Shaping a minibinder against RecX

A phenylalanine sits in a loop near the start of RecX, a regulatory protein from Flavobacteriales, beside a helix lined with valines, tyrosines and charged residues. This was the site for a 63-residue, two-helix minibinder. Every structure and outcome here came from prediction, and none was measured.

The target, possibly one domain of the protein: MFQNKKIFDHDVAKDVIKKYCTYQDRCQSEVKMRLIKMGLPEPSINEIISVLISEGYLSEERFSRSFSRGKFKIKKWGRLKIKKHLMAKGISNRCAEIGISEIDENDYSEALSDLISKYYLRNGLKNKYQVVKYFSNKGFEKDLIFQILEENE

The starting binder: PSKEFFEQLRKLARRAEKLAADVHDFLKATGVGGEASKALQYITLDLEVIAQPIYEIIEQYED

Predicted starting complex, target first:
């Protein structure tokens, strides 16, 4: 996305960015990049972000929870992949851990077990290490993958 | 949902972005100030912001 800074009124940008935050939970880096794209000077950007945080429009913890819940439930990502992407967005390790903790441990294990079963139905018999590699790449912990495979032996 | 469903969503998002660009170009060409300028800025930015939930639906559910 390459765009030289457009110059928009500070109060207009603030009103619109609040709408942006209400449509979906946002992380600070995402909001900052959008404000930069609007052409606002750095002091204005810092003021708006401060207002968004103080008024509750912007929360790194809330974003981490929403992101983790969505990626697990819809995209079927494992926790390691979720955390990697959260940290790539500039989320602190602490907030990322809070976010992935949103996923119930039993739901997580059952989802992985179900995914492994569907993997075999779709792909036929594969050796154990191919299965571990596949689901490790989806972000699932290797020890959990092995545990489920051993339980189904 | 189908590939066609997501392609139609992309088309809608691109139309919103194109309209935003057209409104912004109109604002720049006229050089209008004051409340008219602010109204056109709101329209431009709101259209750009509305497109984002569409892209987020695609990212979340496609595949």
């Amino acid at each position: 996305m390459f765009q030289n800074k457009k110059i928009f009124d500070h109060d207009v940008a603030k009103d619109v960015i609040k709408k942006y935050c209400t449509y979906q939970d946002r992380c600070q880096s995402e909001v900052k990049m959008r404000l930069i794209k609007m052409g606002l000077p750095e002091p204005s950007i810092n003021e708006i972000i401060s207002v968004l945080i103080s008024e509750g429009y912007l929360s790194e913890e809330r974003f981490s929870r929403s992101f983790s819940r969505g990626k697990f439930k819809i995209k079927k990502w494992g926790r390691l992949k979720i955390k990697k992407h959260l940290m790539a967005k500039g989320i602190s390790n602490r907030c990322a851990e809070i976010g992935i903790s949103e996923i119930d441990e039993n739901d997580y294990s059952e989802a992985l077990s179900d995914l492994i079963s569907k993997y075999y139905l779709r792909n036929g018999l594969k050796n154990k290490y191919q299965v571990v590699k596949y689901f490790s790449n989806k972000g699932f912990e290797k020890d959990l993958i092995f545990q489920i495979l051993e339980e189904n032996e | 949902p189908s590939k066609e469903f997501f392609e139609q969503l992309r088309k809608l998002a691109r139309r919103a972005e194109k309209l935003a660009a057209d409104v912004h170009d109109f604002l720049k060409a006229t050089g209008v100030g004051g409340e008219a300028s602010k109204a056109l800025q709101y329209i431009t930015l709101d259209l750009e912001v509305i497109a984002q939930p569409i892209y987020e639906i695609i990212e979340q559910y496609e595949d």

Each trial made a few swaps in the parent, the best design up to that point.

1. Swapping in H to F at position 24 and Q to A at position 52 gave a stronger predicted binder. In the first helix, F24 kept histidine's contact with the target's F8, plausibly as a more hydrophobic partner for that ring. In the second, A52 still met the target's Y20 but no longer reached R34. Both swaps were carried forward.

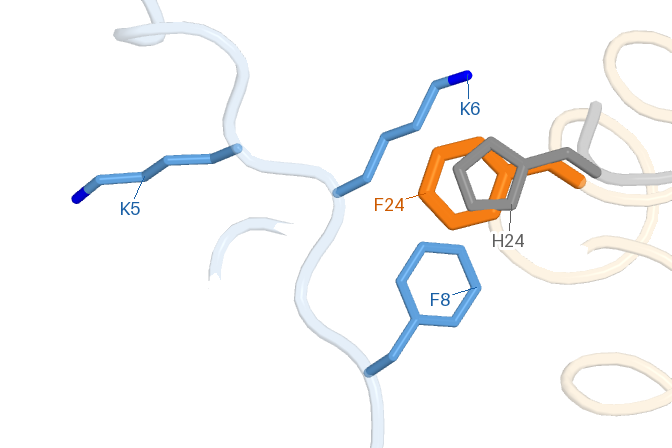
H to F at position 24 beside K6 and F8, with the old side chain gray, the new one orange and target residues blue. These views use one predicted model apiece and draw its polar contacts as dashes; the description keeps to bonds found in a majority of the models.

2. Computed against the parent, F to Y at position 24 with E to I at position 56 was strongly negative for binding. Y24 added a hydrogen bond to the backbone of the target's I7. In the second helix, however, I56 could not keep glutamate's salt bridge to the target's R26, the likelier cost.

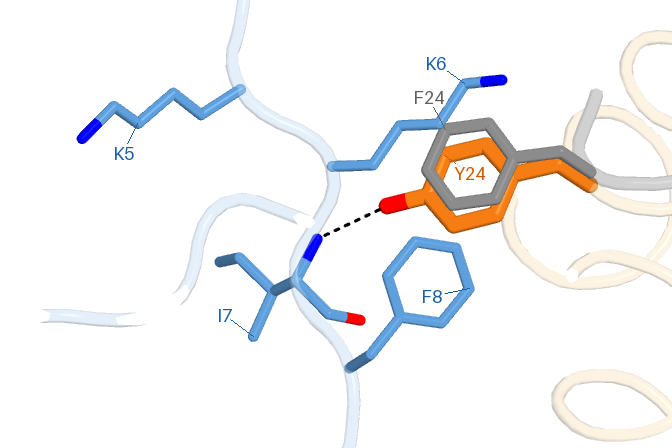
F to Y at position 24, near the target's K6, I7 and F8.

3. In the variant with K to Y at position 38, I to V at position 50 and E to P at position 56, the predicted interaction was greatly weakened. No reliable pose emerged, leaving the new contacts unknown. Proline removed the charge that paired with the target's R26 and may also have distorted the second helix.

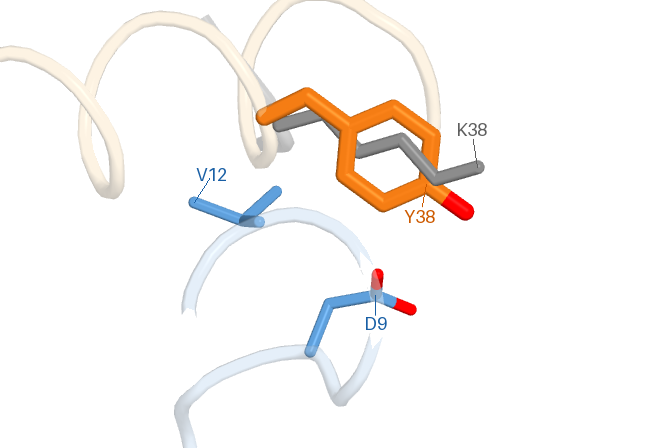
K to Y at position 38, near the target's D9 and V12.

4. With V to M at position 49, P to M at position 53 and Y to R at position 55, the modelled complex seemed more tightly bound. M49 kept the target's Y20 and traded V16, Y23 and R34 for K19. M53 lay against Y23 as proline had, perhaps while favoring a more regular helix. R55 made no lasting contact. All three swaps joined the parent.

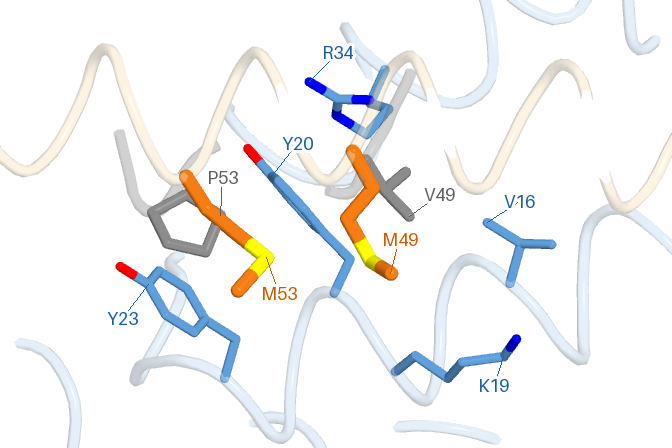
V to M at position 49 and P to M at position 53, with the target's K19, Y20 and Y23.

5. The predicted outcome of A to L at position 21, T to W at position 44 and L to I at position 45 was a sharply destabilized complex. In the parent, T44 and L45 both rested on the target's F8, with L45 also reaching V16 and M38. Tryptophan may have crowded this patch, but the variant had no dependable pose to inspect.

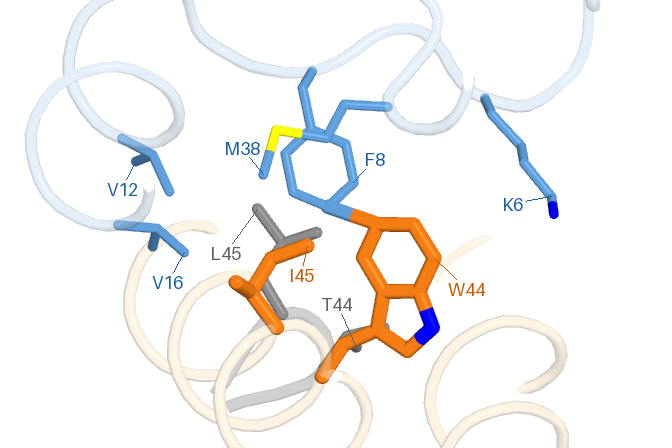
L to I at position 45 and T to W at position 44, near the target's F8, V16 and M38.

6. Swapping in E to Y at position 48 and M to P at position 53 made a much weaker predicted binder. Y48 found the target's F2 but gave up the salt bridge to K6. P53 still touched the target's Y23, though proline lacks the backbone hydrogen that a helix normally uses. Either change could have hurt.

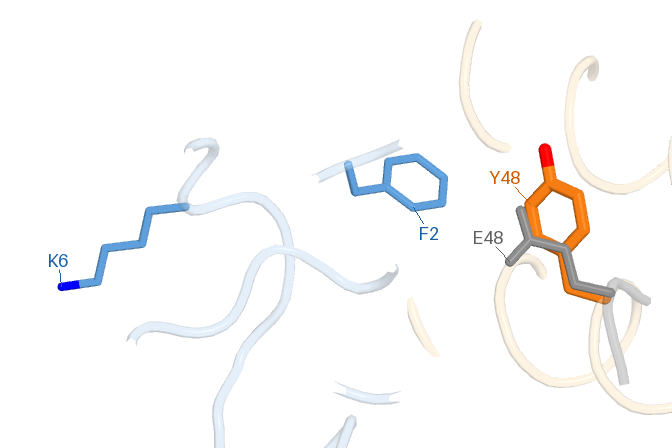
E to Y at position 48, with the target's F2 and K6.

7. Against the parent, Y to M at position 42 with E to H at position 59 was computed to be negative for binding. M42 still covered the target's V12 and V16 but had no hydroxyl to hydrogen-bond with D15. H59 kept the backbone hydrogen bond to the target's K75, so the missing tyrosine was the more visible loss.

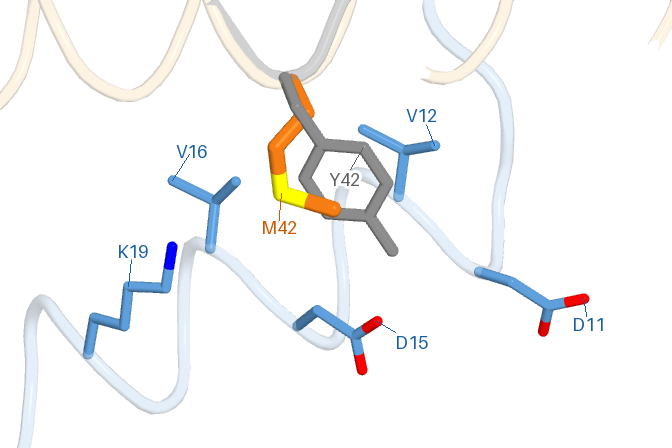
Y to M at position 42, near the target's V12, D15 and V16.

8. In the variant with M to A at position 53 and E to K at position 56, the modelled interaction was much weakened. A53 offered the target's Y23 only a methyl group. K56 moved against Q24 and lost the R26 salt bridge, and the target's nearby E30 evidently did not make the positive charge worthwhile.

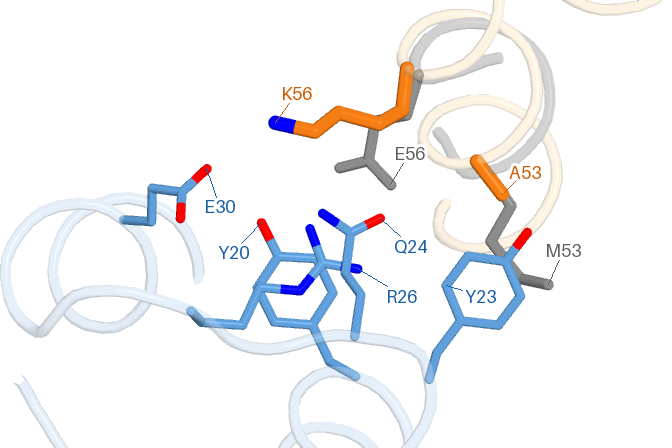
E to K at position 56 and M to A at position 53, near the target's Y23, Q24, R26 and E30.

9. With K to Y at position 38 and E to Q at position 59, the predicted complex seemed far more loosely bound. Y38 kept the target's V12 and added D9. Q59 lost the backbone hydrogen bond to K75, although the binder's Y61 gained one. These contacts did not explain so large a drop.

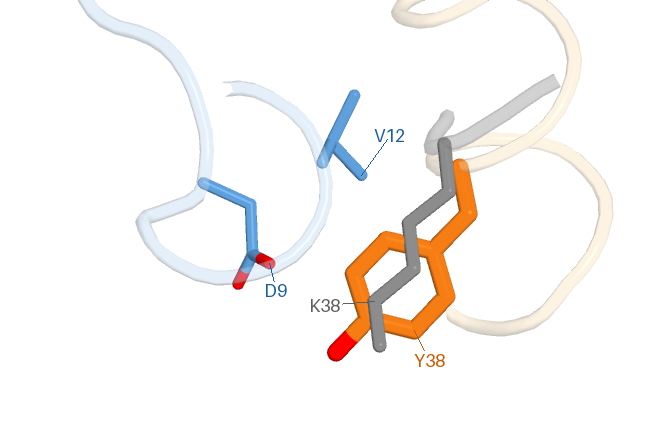
K to Y at position 38, beside the target's D9 and V12.

10. The computed outcome of A to S at position 21, L to I at position 45 and E to L at position 56 was a heavily destabilized complex, with no trustworthy pose. The swaps reshaped the side chain facing the target's F8, V16 and M38 and removed R26's acidic partner, so the cause could not be separated.

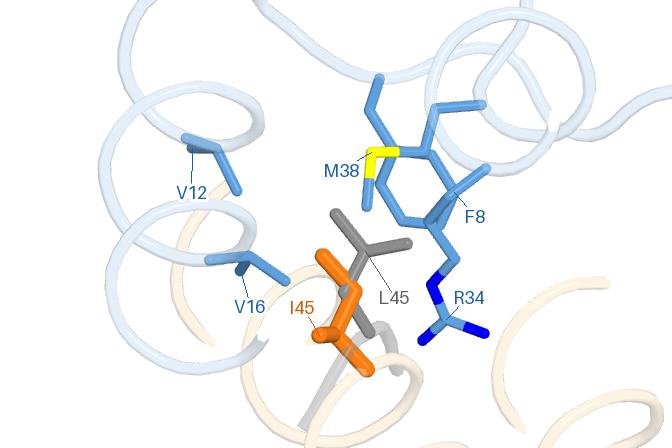
L to I at position 45, among the target's F8, V16 and M38.

11. Swapping in F to E at position 24, T to I at position 44 and I to L at position 57 left a weaker predicted binder. E24 lost the packing against the target's K6 and F8, suggesting that a charge could not stand in for the ring. I44 still met F8, and position 57 stayed off the target.

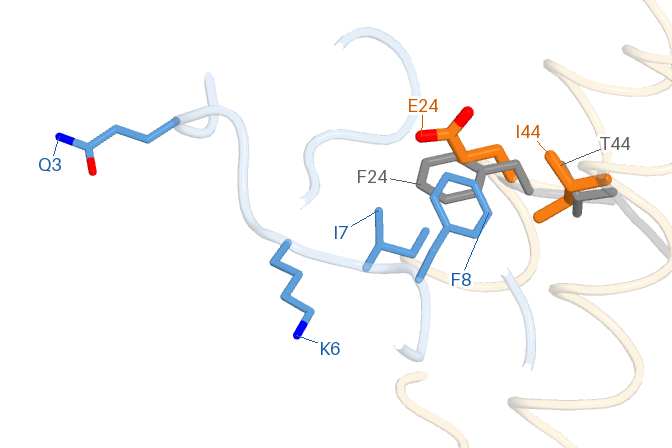
F to E at position 24 and T to I at position 44, near the target's K6 and F8.

12. Computed against the parent, F to S at position 24, Y to M at position 61 and D to Q at position 63 were together strongly negative for binding. Aromatic packing disappeared at both ends of the interface, as S24 left the target's K6 and F8 and M61 left I74. The binder's Q60 also abandoned I74, for a hydrogen bond to Q24. Q63 only grazed the target.

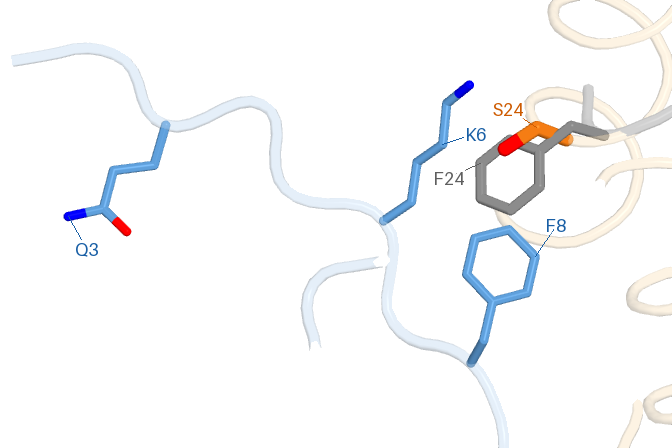
F to S at position 24, near the target's K6 and F8.

13. In the variant with Q to E at position 41 and E to I at position 56, the predicted interaction was severely weakened. E41 kept glutamine's contacts with the target's F8 and D9 backbone, though it brought a negative charge near that aspartate. I56 again traded the R26 salt bridge for packing against the target's Q24.

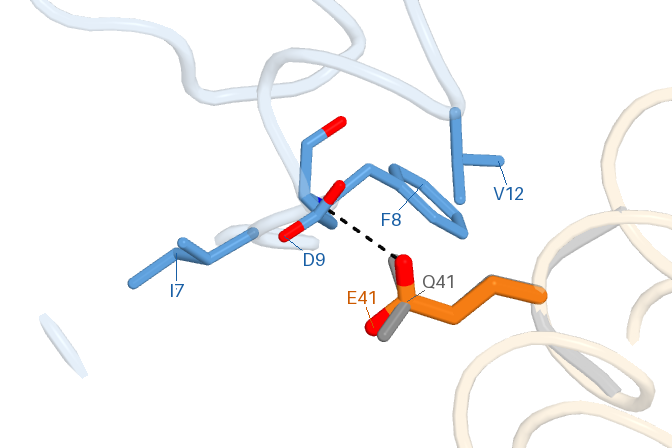
Q to E at position 41, beside the target's F8 and D9.

14. With D to E at position 25, A to E at position 52 and E to L at position 62, the modelled complex seemed more loosely bound. E25 had no stable contact, E52 only brushed the target's Y20 and R34, and L62, in the binder's tail, kept its backbone hydrogen bond to K75. The contacts offered no clear reason.

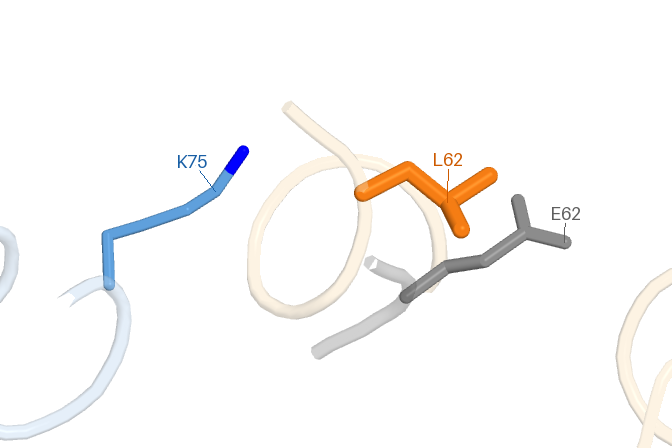
E to L at position 62, beside the target's K75.

15. The predicted outcome of K to F at position 28, I to M at position 57 and Q to N at position 60 was a destabilized complex. F28 gained packing on the target's N4, and M57 stayed clear of the interface. N60, one carbon shorter than glutamine, now only skimmed the target's I74, a possible source of the loss.

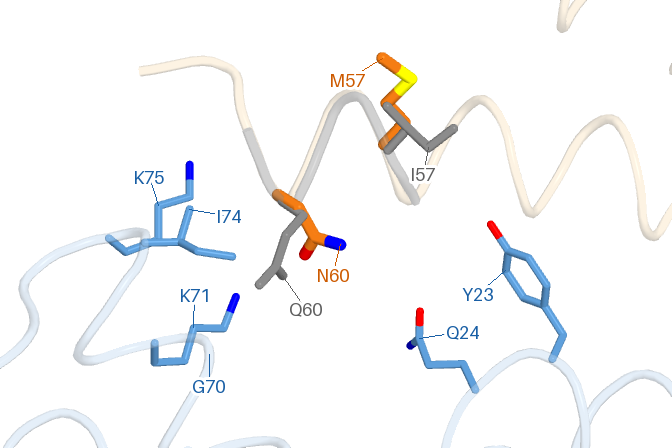
Q to N at position 60 and I to M at position 57, near the target's Q24, K71, I74 and K75.

16. Swapping in D to S at position 46, E to Q at position 48 and E to K at position 56 produced a weaker predicted binder. The salt bridges to the target's K19, K6 and R26 all vanished with little to replace them. The binder's Y42 also lost its hold on D15, and M49 slipped off K19.

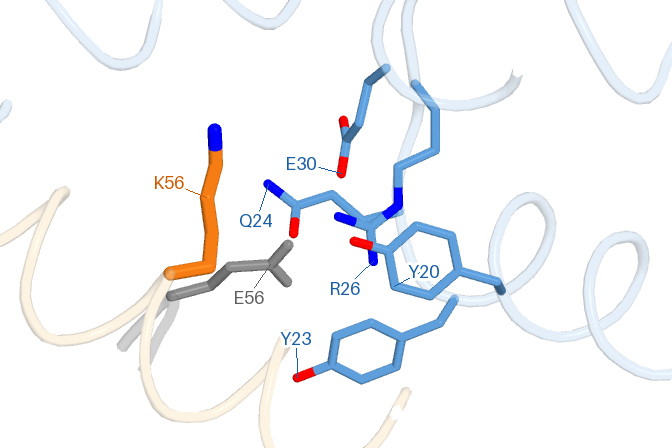
E to K at position 56, near the target's Q24, R26 and E30.

17. Against the parent, K to M at position 28 with L to I at position 45 was computed to be strongly negative for binding. Position 28 had hardly touched the target, which pointed toward I45. It kept the target's F8 and V16 but lost M38, and the binder's M49 shifted from K19 to V16 and R34. Isoleucine branches next to the backbone, which may have spoiled the fit.

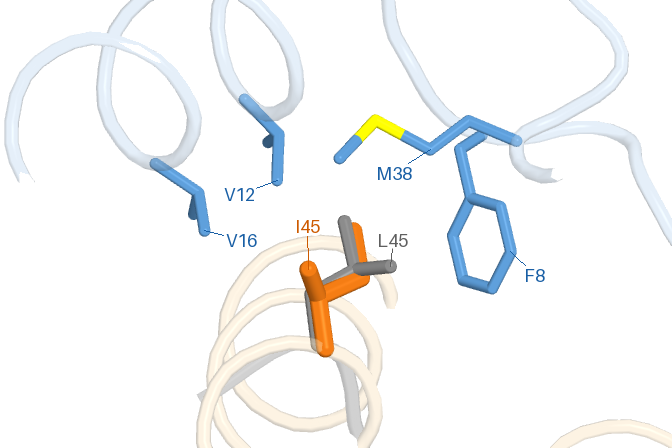
L to I at position 45, with the target's F8, V16 and M38.

18. In the variant with D to Y at position 46 and M to F at position 53, the predicted interaction was strengthened. Y46 exchanged the salt bridge to the target's K19 for packing against K19 and V16. F53 spanned Y20 and Y23, where methionine had met only Y23. Broader ring packing probably helped, though neither swap was tried alone. Both entered the parent.

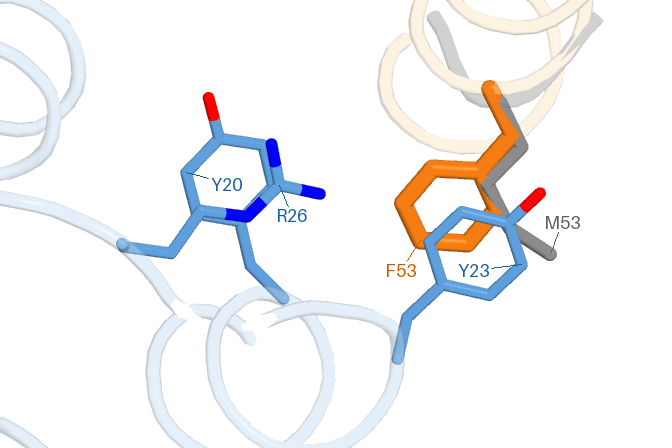
M to F at position 53, beside the target's Y20 and Y23.

19. With F to L at position 24 and L to A at position 45, the modelled complex seemed more loosely bound. L24 lost the target's K6 and F8, so a hydrophobic side chain alone appeared insufficient there. A45 kept F8 and V16 but, like isoleucine, missed M38.

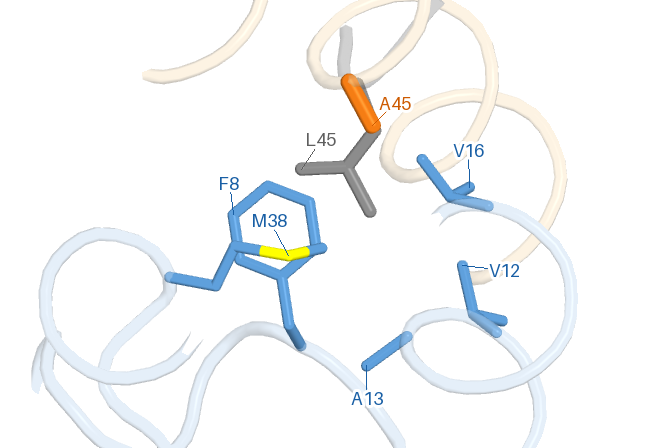
L to A at position 45, near the target's F8, V16 and M38.

The best design came from trial 18 and was predicted to bind far better than the start, with a confidently modelled interface. It carried F24, Y46, M49, A52, F53 and R55 as its changes.

The final binder: PSKEFFEQLRKLARRAEKLAADVFDFLKATGVGGEASKALQYITLYLEMIAAFIREIIEQYED

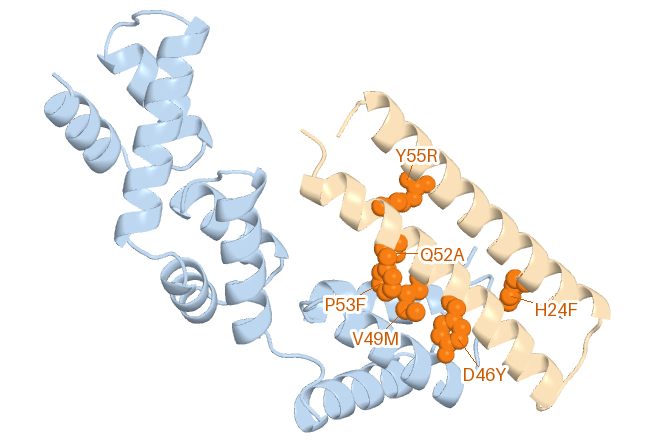
The final complex, with the target pale blue, the binder pale orange and side chains that differ from the start as orange spheres.

Because swaps always came in groups, preferences at single positions remained inferences. Around the target's F8, the predictions favored phenylalanine at binder position 24 and leucine at 45, which also reached V16 and M38, with Q41 and T44 alongside. Along the target's helix, they favored large side chains: Y42 bonding to D15, Y46 over V16 and K19, M49 against K19 and Y20, and F53 across Y20 and Y23.

Toward the edges, the predictions favored glutamates at binder positions 48, 56 and 59, facing the target's K6, R26 and K71, and Q60 and Y61 against I74. They disfavored isoleucine or alanine at 45, nonaromatic residues at 24, tyrosine at 38 and proline in the second helix. Every variant that replaced E56 also fared worse, even though that glutamate sat close to the target's like-charged E30.